Biochemist: Let's start with F110, a phenylalanine on a loop of the target. An exposed aromatic ring like that is an obvious feature for a binder to use. What surrounds it?

Structural biologist: A mixed surface. Nearby loops carry I78, I80, Y85, K100, P101 and L103, and the helices offer F91, T97, T106, L113 and Q117, with E87 at one edge. The target is a tetratricopeptide repeat family protein from Fusobacterium, perhaps one domain of it. Such repeats are pairs of helices that often serve as docking surfaces for other proteins.

Biochemist: These are the two sequences, each numbered from its first residue.

Target: MLRDNNNFLEKKDFFEQGMLALHFDRPLEAIKYLLLLEEKNSAISFNIALCYLKAQKYETVLFYLEKALAEIRRNRSIEISKDNYPELLAFEEENETYTKPMLYLTPLQFPDLAREQILRLMVDILFILEKKEDMYKIINSLKNKNYKNVKDKIKRS

Starting binder: MSEPVKPLIKYLIPQLIDDEEARRLLKKIVERGKFTKEDREELLKIANKNPKEEKKKIELAIKILEKD

Here is the predicted structure of the unmutated complex.
């Protein structure tokens, strides 16, 4: 039983070690742990994308962001909106929180937030890659168009 | 009547809060499913020890925990 328990803890530990490595700006260490996870979870794919972003491998970032987007589940559990949590949404609109590692539970409990986080980062990557037509398609699919990073890209294009 | 804390605080902890003491307390609040007056006072103490930007983040977490 200890061996089975250790294997279960190692899988949870691998995600947490990847998160910790990203927090300390160690993408090579983070990707080592994250690639060991075989589970389909948008947070894993998104956090792998963050590792490649630190290496400025923008086409690879876009690949993993598209993978993360495809892994969003259809089921909904909790919705966050301006009607319910205006202070949180105002903070999100003005801040760079979308560039931080995604929690394991975010795409499972808040799929709309995970989707918006992925799309916000895709806008930045597509702008860097000078793929403006694709960038505007992503902007049009965002539920919230008031994010600072999105408005900045619209002004500059 | 207990306040529904779990979904929002799980989102907030790694996205907003860097202070380790605040993160531990927010984790405990999530696990219990309740936000008490004592929790609020302790979070405010932690917030007041932090620089302005981290203090604002902890205060935002408190506002969300207090909401409806």
């Amino acid at each position: 039983m200890l061996r089975d328990n250790n294997n279960f803890l190692e899988k949870k530990d691998f995600f947490e070690q990847g998160m910790l490595a990203l927090h300390f700006d160690r993408p090579l260490e983070a990707i080592k742990y994250l690639l060991l996870l075989e589970e389909k979870n948008s947070a894993i794919s998104f956090n792998i994308a963050l590792c490649y972003l630190k290496a400025q491998k923008y086409e690879t970032v876009l690949f993993y962001l598209e993978k993360a987007l495809a892994e969003i589940r259809r089921n909904r559990s909790i919705e966050i909106s301006k009607d319910n949590y205006p202070e949180l949404l105002a903070f999100e609109e003005e801040n760079e929180t979308y560039t931080k590692p995604m929690l394991y539970l975010t795409p499972l409990q808040f799929p709309d937030l995970a989707r918006e986080q992925i799309l916000r980062l895709m806008v930045d990557i597509l702008f860097i890659l000078e793929k403006k037509e694709d960038m505007y398609k992503i902007i049009n699919s965002l539920k919230n168009k008031n994010y600072k990073n999105v408005k900045d890209k619209i002004k500059r294009s | 009547m207990s306040e529904p804390v779990k979904p929002l605080i799980k989102y907030l902890i790694p996205q907003l809060i860097d202070d380790e003491e605040a993160r531990r307390l927010l984790k405990k609040i999530v696990e219990r499913g309740k936000f008490t007056k004592e929790d609020r006072e302790e979070l405010l103490k932690i917030a007041n020890k932090n620089p302005k930007e981290e203090k604002k983040k902890i205060e935002l977490a408190i506002k969300i925990l207090e909401k409806d």

Structural biologist: The binder is a 68-residue helical miniprotein. Every structure and every change in binding we discuss is a computer's prediction, not a measurement. Each mutant is compared with the incumbent, the best design so far.

Biochemist: The first edit is Y11->L in the binder's helix 1. The starting design has no reliably predicted docked position, so I can't say what Y11 touches. Relative to the incumbent, would Y11->L be expected to raise or lower binding?

Structural biologist: Neither; predicted binding is essentially unchanged, and the starting design stays the incumbent. L11 has no dependable contacts either. The edit trades an aromatic ring with a hydroxyl for a smaller, purely greasy side chain, but without a settled pose the contacts can't tell us what that means.

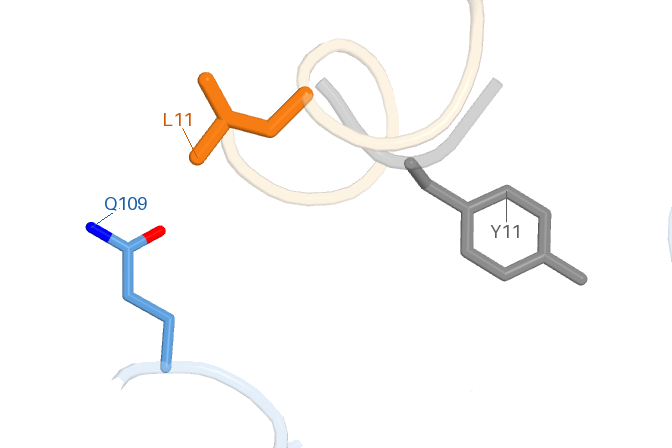
Y11->L with the old binder laid onto the new pose, near target residue Q109; the old side chain is gray, the new one orange and the target blue. Only one of the repeated predictions is pictured each time, with dashes for its possible hydrogen bonds; the text counts only contacts that most of the models share.

Biochemist: Next is L8->K + K10->R, also in helix 1. Neither old residue has a dependable contact. Is this mutant predicted to be worse at binding than the incumbent?

Structural biologist: No, it is predicted to be equivalent, so the incumbent stays. K8 and R10 can't be placed against the target with any confidence. K10->R keeps the positive charge, while L8->K swaps a greasy side chain for a charged one. The contacts don't show why that second change costs nothing here.

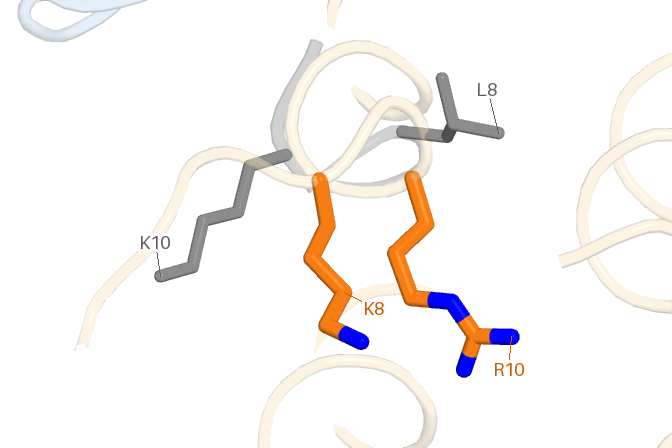
L8->K + K10->R with the old binder laid onto the new pose; no target residue is close enough to be drawn.

Biochemist: Now helix 2, with R23->N. R23 has no reliable partner on the target. Does the edit make the predicted association less stable?

Structural biologist: No, its predicted stability is about the same, and the incumbent is kept. N23 has no reliable partner either. The edit removes a positive charge and shortens the side chain, apparently at a place where the target doesn't notice.

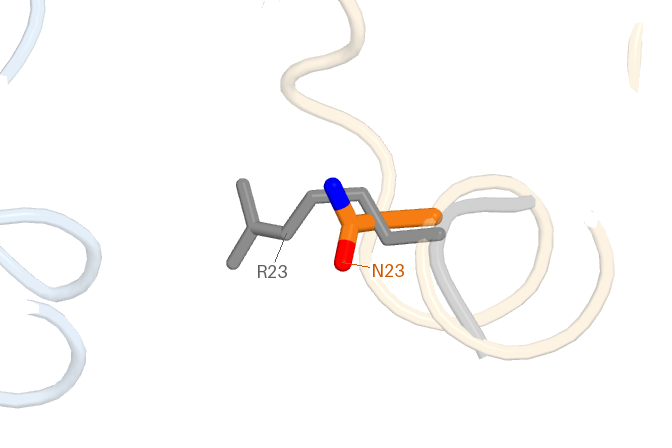
R23->N with the old binder laid onto the new pose; no target residue is close enough to be drawn.

Biochemist: Back to helix 1 for Q15->L. The contacts of Q15 are still undefined in the incumbent. I would appreciate knowing whether this edit tends to improve or spoil predicted binding.

Structural biologist: It seems to do neither, so the incumbent remains. In the model, L15 rests against the target's K100. Leucine can pack against the carbon chain of a lysine, but it gives up glutamine's ability to hydrogen-bond. Any gain and loss may simply cancel.

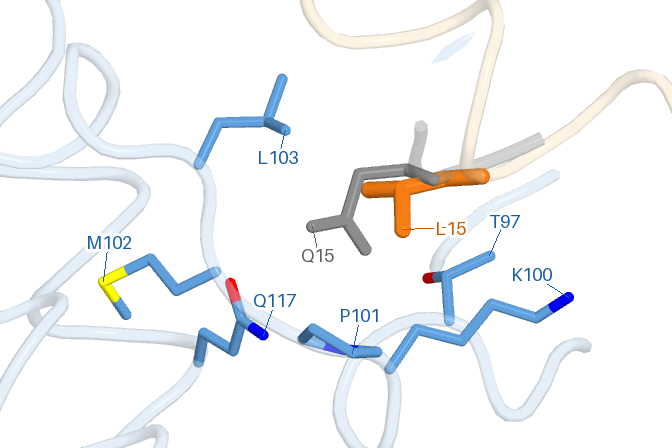
Q15->L beside target residues T97, K100, P101, M102, L103 and Q117.

Biochemist: The next mutant is L8->W + Q15->D, again with no dependable contacts for either old residue. Is predicted binding lower or higher after the two edits?

Structural biologist: Lower, by a clear margin, so the mutant is dropped. Neither W8 nor D15 gains a dependable contact. Tryptophan is much bulkier than leucine, and aspartate is shorter than glutamine and negatively charged. Either could be the problem, and this pair can't separate them.

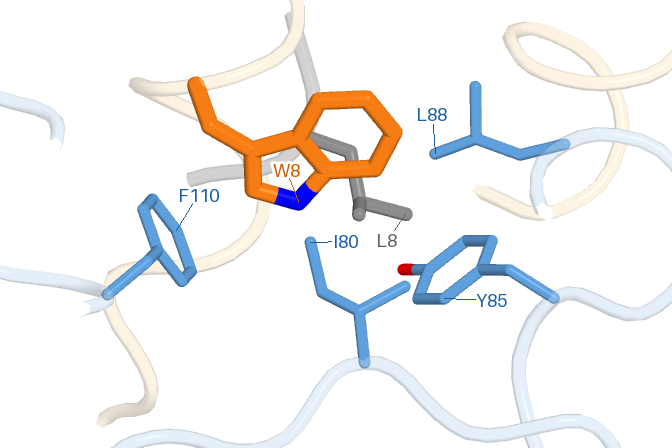
L8->W beside target residues I80, Y85, L88 and F110.

Biochemist: Helix 4 now, with L60->P. L60 has no settled contacts in the incumbent. Would this edit be expected to raise or lower binding?

Structural biologist: Lower it, most likely, and clearly. The incumbent stays. P60 has no settled contacts, so the interface doesn't explain the drop. A likely reason lies in the binder itself: proline has no backbone N-H to contribute to a helix's hydrogen bonds, so it tends to disturb a helix.

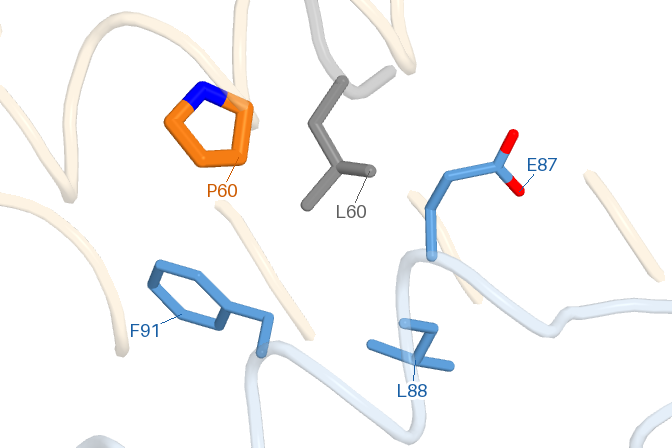
L60->P beside target residues E87, L88 and F91.

Biochemist: P7->A removes a proline from helix 1. P7 has no reliably predicted contact. Is this mutant worse at binding than the incumbent?

Structural biologist: No, it is predicted to be better, by a clear margin, and it becomes the incumbent. A7 now packs against the target's F110. Alanine is small and favors helices, so it may let helix 1 sit more comfortably against that ring.

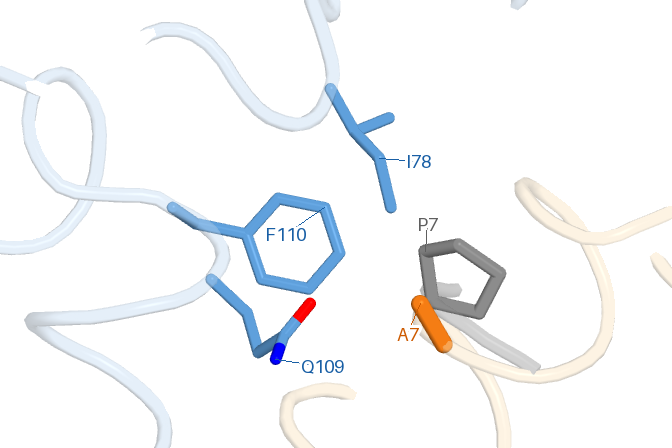
P7->A beside target residues I78, Q109 and F110.

Biochemist: With A7 in place, the next mutant is K10->H + Q15->V. K10 only grazes the target's L103. Q15 packs on L103, and its side chain hydrogen-bonds to the L103 backbone, T106 and Q117. Do these edits make the predicted association less stable?

Structural biologist: Yes, much less stable, so the A7 design stays the incumbent. Neither H10 nor V15 keeps a dependable contact. Valine's side chain can't hydrogen-bond, which probably matters, though K10->H came along and may share the blame.

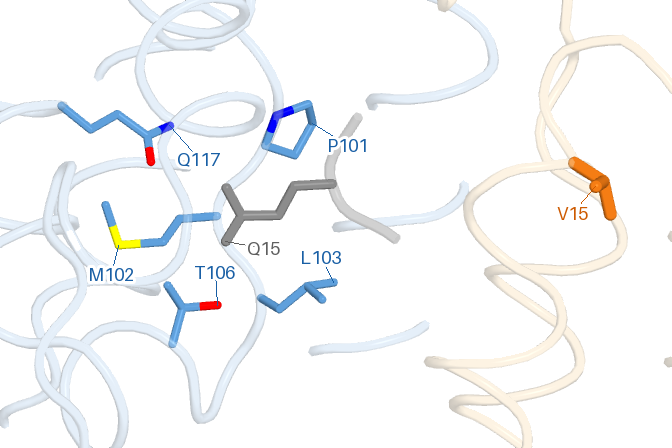
Q15->V laid onto the earlier design's pose, beside target residues P101, M102, L103, T106 and Q117.

Biochemist: L8->I keeps the same atoms but moves the branch. L8 packs on the target's I80, Y85 and F110. I would like to know whether the edit tends to improve or spoil predicted binding.

Structural biologist: It tends to improve it, clearly, and I8 is carried forward in the new incumbent. I8 touches the same three residues. Elsewhere, L12 now packs on L113, the Q15 side chain hydrogen-bonds to the K100 backbone, and K67 forms a salt bridge with E87. Isoleucine's different shape may fit this greasy patch better and let its neighbors settle.

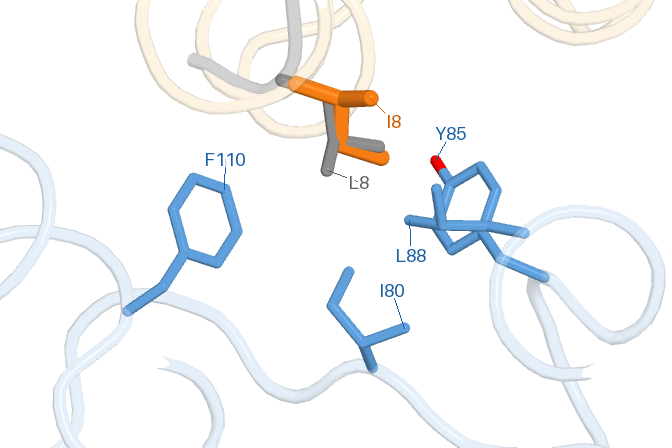
L8->I beside target residues I80, Y85, L88 and F110.

Biochemist: Then comes R23->N + K63->T. R23 has no lasting contact, and K63 in helix 4 makes only slight contact with the target's E87. Is predicted binding lower or higher after these edits?

Structural biologist: Higher, by a clear margin, so both edits enter the incumbent. N23 still has no lasting contact, while T63 packs on E87. Charge alone would favor lysine beside glutamate, so perhaps the shorter threonine simply packs more closely. The mutant doesn't show how much either edit contributes.

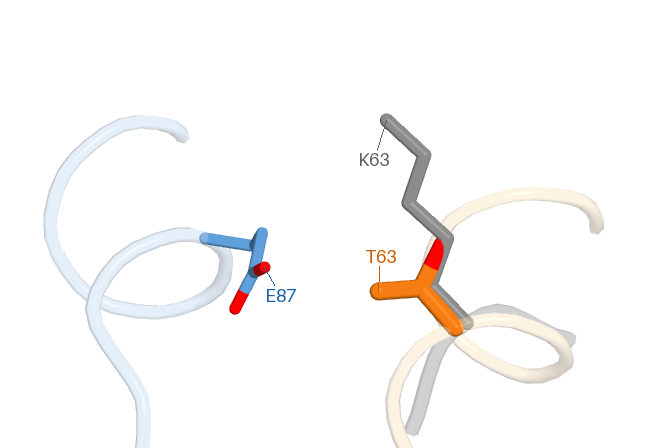
K63->T beside target residue E87.

Biochemist: Q15->F is a single edit. In the incumbent, Q15 packs on K100, P101 and L103, and its side chain hydrogen-bonds to Q117 and to the backbones of K100 and P101. Would the edit be expected to raise or lower binding?

Structural biologist: Lower it, most likely, and by a lot. The incumbent stands. F15 has no dependable contact at all. Phenylalanine can't replace any of those side-chain hydrogen bonds, and its ring is bulkier than glutamine's slim chain.

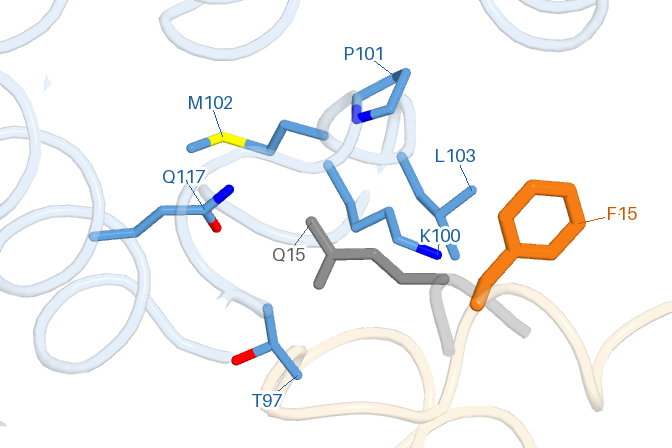
Q15->F laid onto the earlier design's pose, beside target residues T97, K100, P101, M102, L103 and Q117.

Biochemist: A7->P puts the proline back, now in the improved design. A7 packs on F110. Is this mutant predicted to be worse than the incumbent?

Structural biologist: Yes, far worse, so A7 stays. Yet P7 touches both I78 and F110, and I64 gains a contact with L88, while P4 loses its contact with I78. A count of neighbors wouldn't predict this result. Proline's poor fit within a helix is the likelier reason.

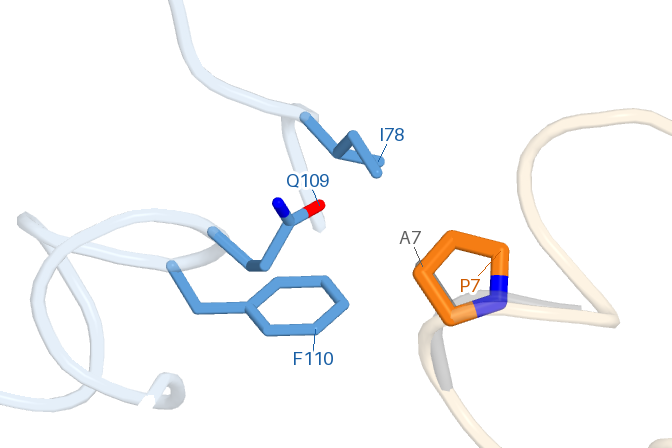
A7->P beside target residues I78, Q109 and F110.

Biochemist: L60->Q tests helix 4 again. L60 now packs on the target's E87, L88 and F91. Does the edit make the predicted association less stable?

Structural biologist: Yes, much less stable, and the incumbent is unchanged. Q60 keeps only faint contact with E87 and L88 and loses F91. P4 also loses I78 and Y85, and Q15 loses its hydrogen bond to the K100 backbone. A polar amide is probably a poor replacement for leucine against L88 and F91.

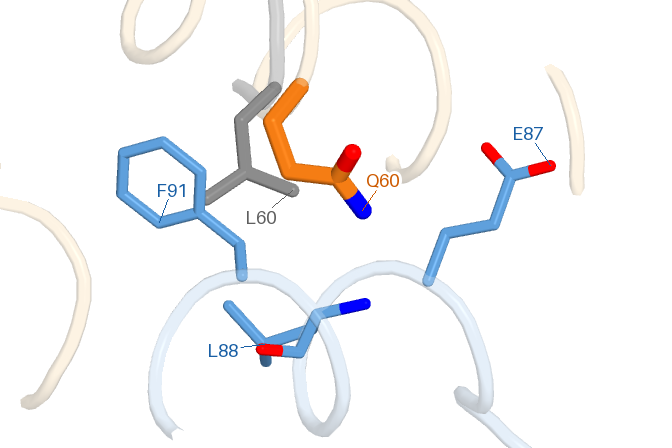
L60->Q beside target residues E87, L88 and F91.

Biochemist: I8->V + L12->M changes two greasy residues in helix 1. I8 packs on I80, Y85 and F110, and L12 on F110 and L113. Do these edits tend to improve or spoil predicted binding?

Structural biologist: They tend to spoil it, clearly, so the incumbent holds. V8 loses I80, while M12 keeps both of its partners. P4 also loses I78 and Y85. Valine is one carbon smaller than isoleucine and may leave the patch underfilled, but the paired edits don't let us assign the loss.

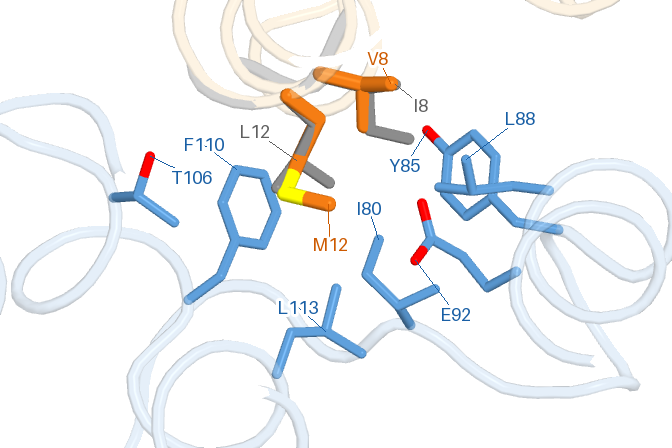
I8->V + L12->M beside target residues I80, Y85, L88, E92, T106, F110 and L113.

Biochemist: Q15->Y offers a ring that also carries a hydroxyl. Q15 still packs on K100, P101 and L103 and hydrogen-bonds to Q117 and the K100 and P101 backbones. Is predicted binding lower or higher after the edit?

Structural biologist: Lower, by a large margin, so Q15 stays. Y15 packs on T97 and K100, and the whole binder shifts on the target. P4 loses I78, I8 loses F110, and the hydrogen bond from Y11's backbone to T106 disappears. Tyrosine can hydrogen-bond, so its bulk is the likelier difficulty.

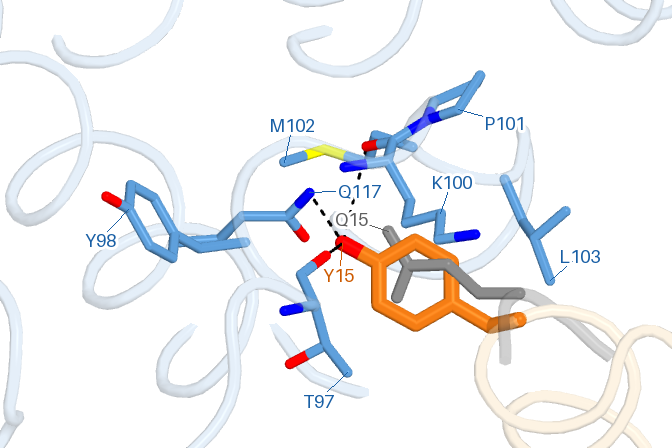
Q15->Y beside target residues T97, Y98, K100, P101, M102, L103 and Q117.

Biochemist: Q15->W replaces the same glutamine, with the same contacts, by the largest side chain of all. Would it be expected to raise or lower binding?

Structural biologist: Lower it, most likely, again by a lot. The incumbent remains. W15 finds new neighbors in the target's M19 and H23 and still touches L103, but the glutamine's hydrogen bonds are gone. P4 loses I78 and Y85, and Y11's backbone loses T106. The extra packing apparently doesn't repay what its size displaces.

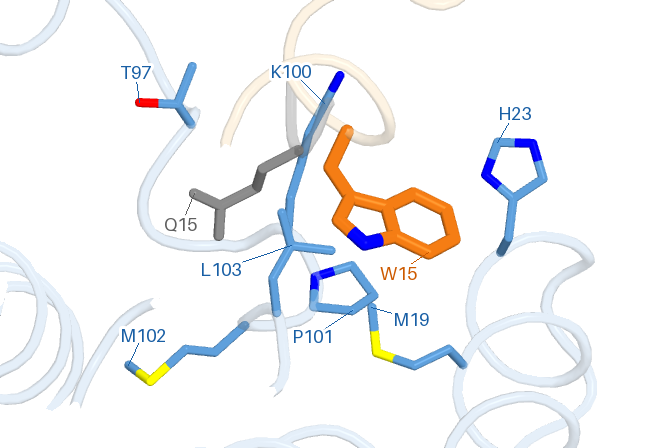
Q15->W beside target residues M19, H23, T97, K100, P101, M102 and L103.

Biochemist: L12->F adds a ring where L12 packs on F110 and L113. Is this mutant worse at binding than the incumbent?

Structural biologist: No, it is predicted to be equivalent, so the incumbent keeps L12. F12 holds F110 and L113 and adds L88 and E92. Meanwhile the Q15 side chain trades its hydrogen bonds to the K100 and P101 backbones for ones to the L103 backbone and T106. The added aromatic packing may be offset by that rearrangement.

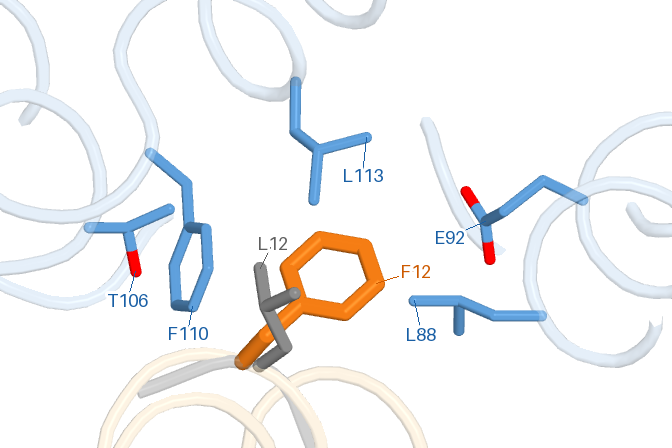
L12->F beside target residues L88, E92, T106, F110 and L113.

Biochemist: L16->I + K52->E pairs a helix 1 edit with one in helix 4. L16 packs on the target's F91 and T97, and K52 has no lasting contact. Do the edits make the predicted association less stable?

Structural biologist: No, association is predicted to become clearly more stable, and both edits are carried forward. I16 still packs on F91 and T97, and E52 has no lasting contact. The contacts don't explain the gain. A slightly better fit of isoleucine is possible, but K52->E reverses a charge and may contribute too.

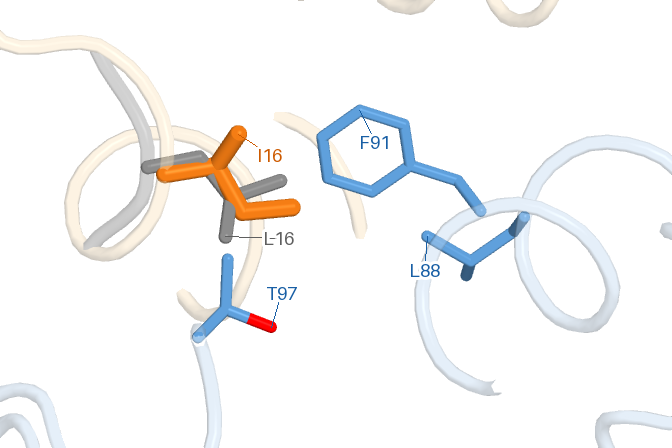
L16->I beside target residues L88, F91 and T97.

Biochemist: Which design is the overall best, then?

Structural biologist: This last mutant. It carries P7->A, L8->I, L16->I, R23->N, K52->E and K63->T, and is predicted to bind far better than the starting design, with a confidently placed interface.

Final binder: MSEPVKAIIKYLIPQIIDDEEANRLLKKIVERGKFTKEDREELLKIANKNPEEEKKKIELAITILEKD

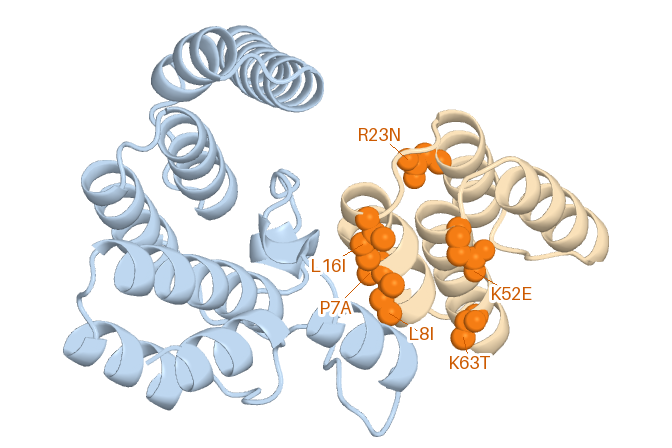
The whole final complex, with the target pale blue, the binder pale orange, and the side chains that differ from the start shown as orange spheres.

Biochemist: So what does this target want from a binder?

Structural biologist: The predictions favor a greasy helix 1 laid along F110. A7, I8, Y11 and L12 all pack on that ring. Position 7 wants a small, helix-friendly residue: alanine beats proline in both comparisons. Position 8 seems to want a mid-sized greasy side chain. Isoleucine beats leucine directly, while the cases against tryptophan and valine come from paired edits. Position 12 accepts leucine or phenylalanine, and I16 covers F91 and T97.

Biochemist: And the polar part?

Structural biologist: Q15 is the key. Its side chain hydrogen-bonds to Q117 and to the backbones of K100 and P101. Once the pose is settled, phenylalanine, tyrosine and tryptophan each cost a great deal there, and valine does too in a paired mutant. Leucine made no difference, but only in the unsettled starting design. Nearby, D18 forms a salt bridge with K100.

Biochemist: What about helix 4?

Structural biologist: Keep L60 greasy, against L88 and F91; glutamine is heavily penalized there, and proline also does harm. K67 suits E87 by charge, and T63 packs beside it, though its benefit was never separated from that of N23. K57 sits near K100, so like charges meet there, and a neutral or acidic residue might be worth testing.

Biochemist: And what should a designer avoid?

Structural biologist: The predictions advise against prolines at positions 7 and 60, bulky rings at position 15, and polar groups facing the greasy patch. They also warn against judging by contacts alone, since A7->P and Q15->W both gained neighbors and still fared far worse.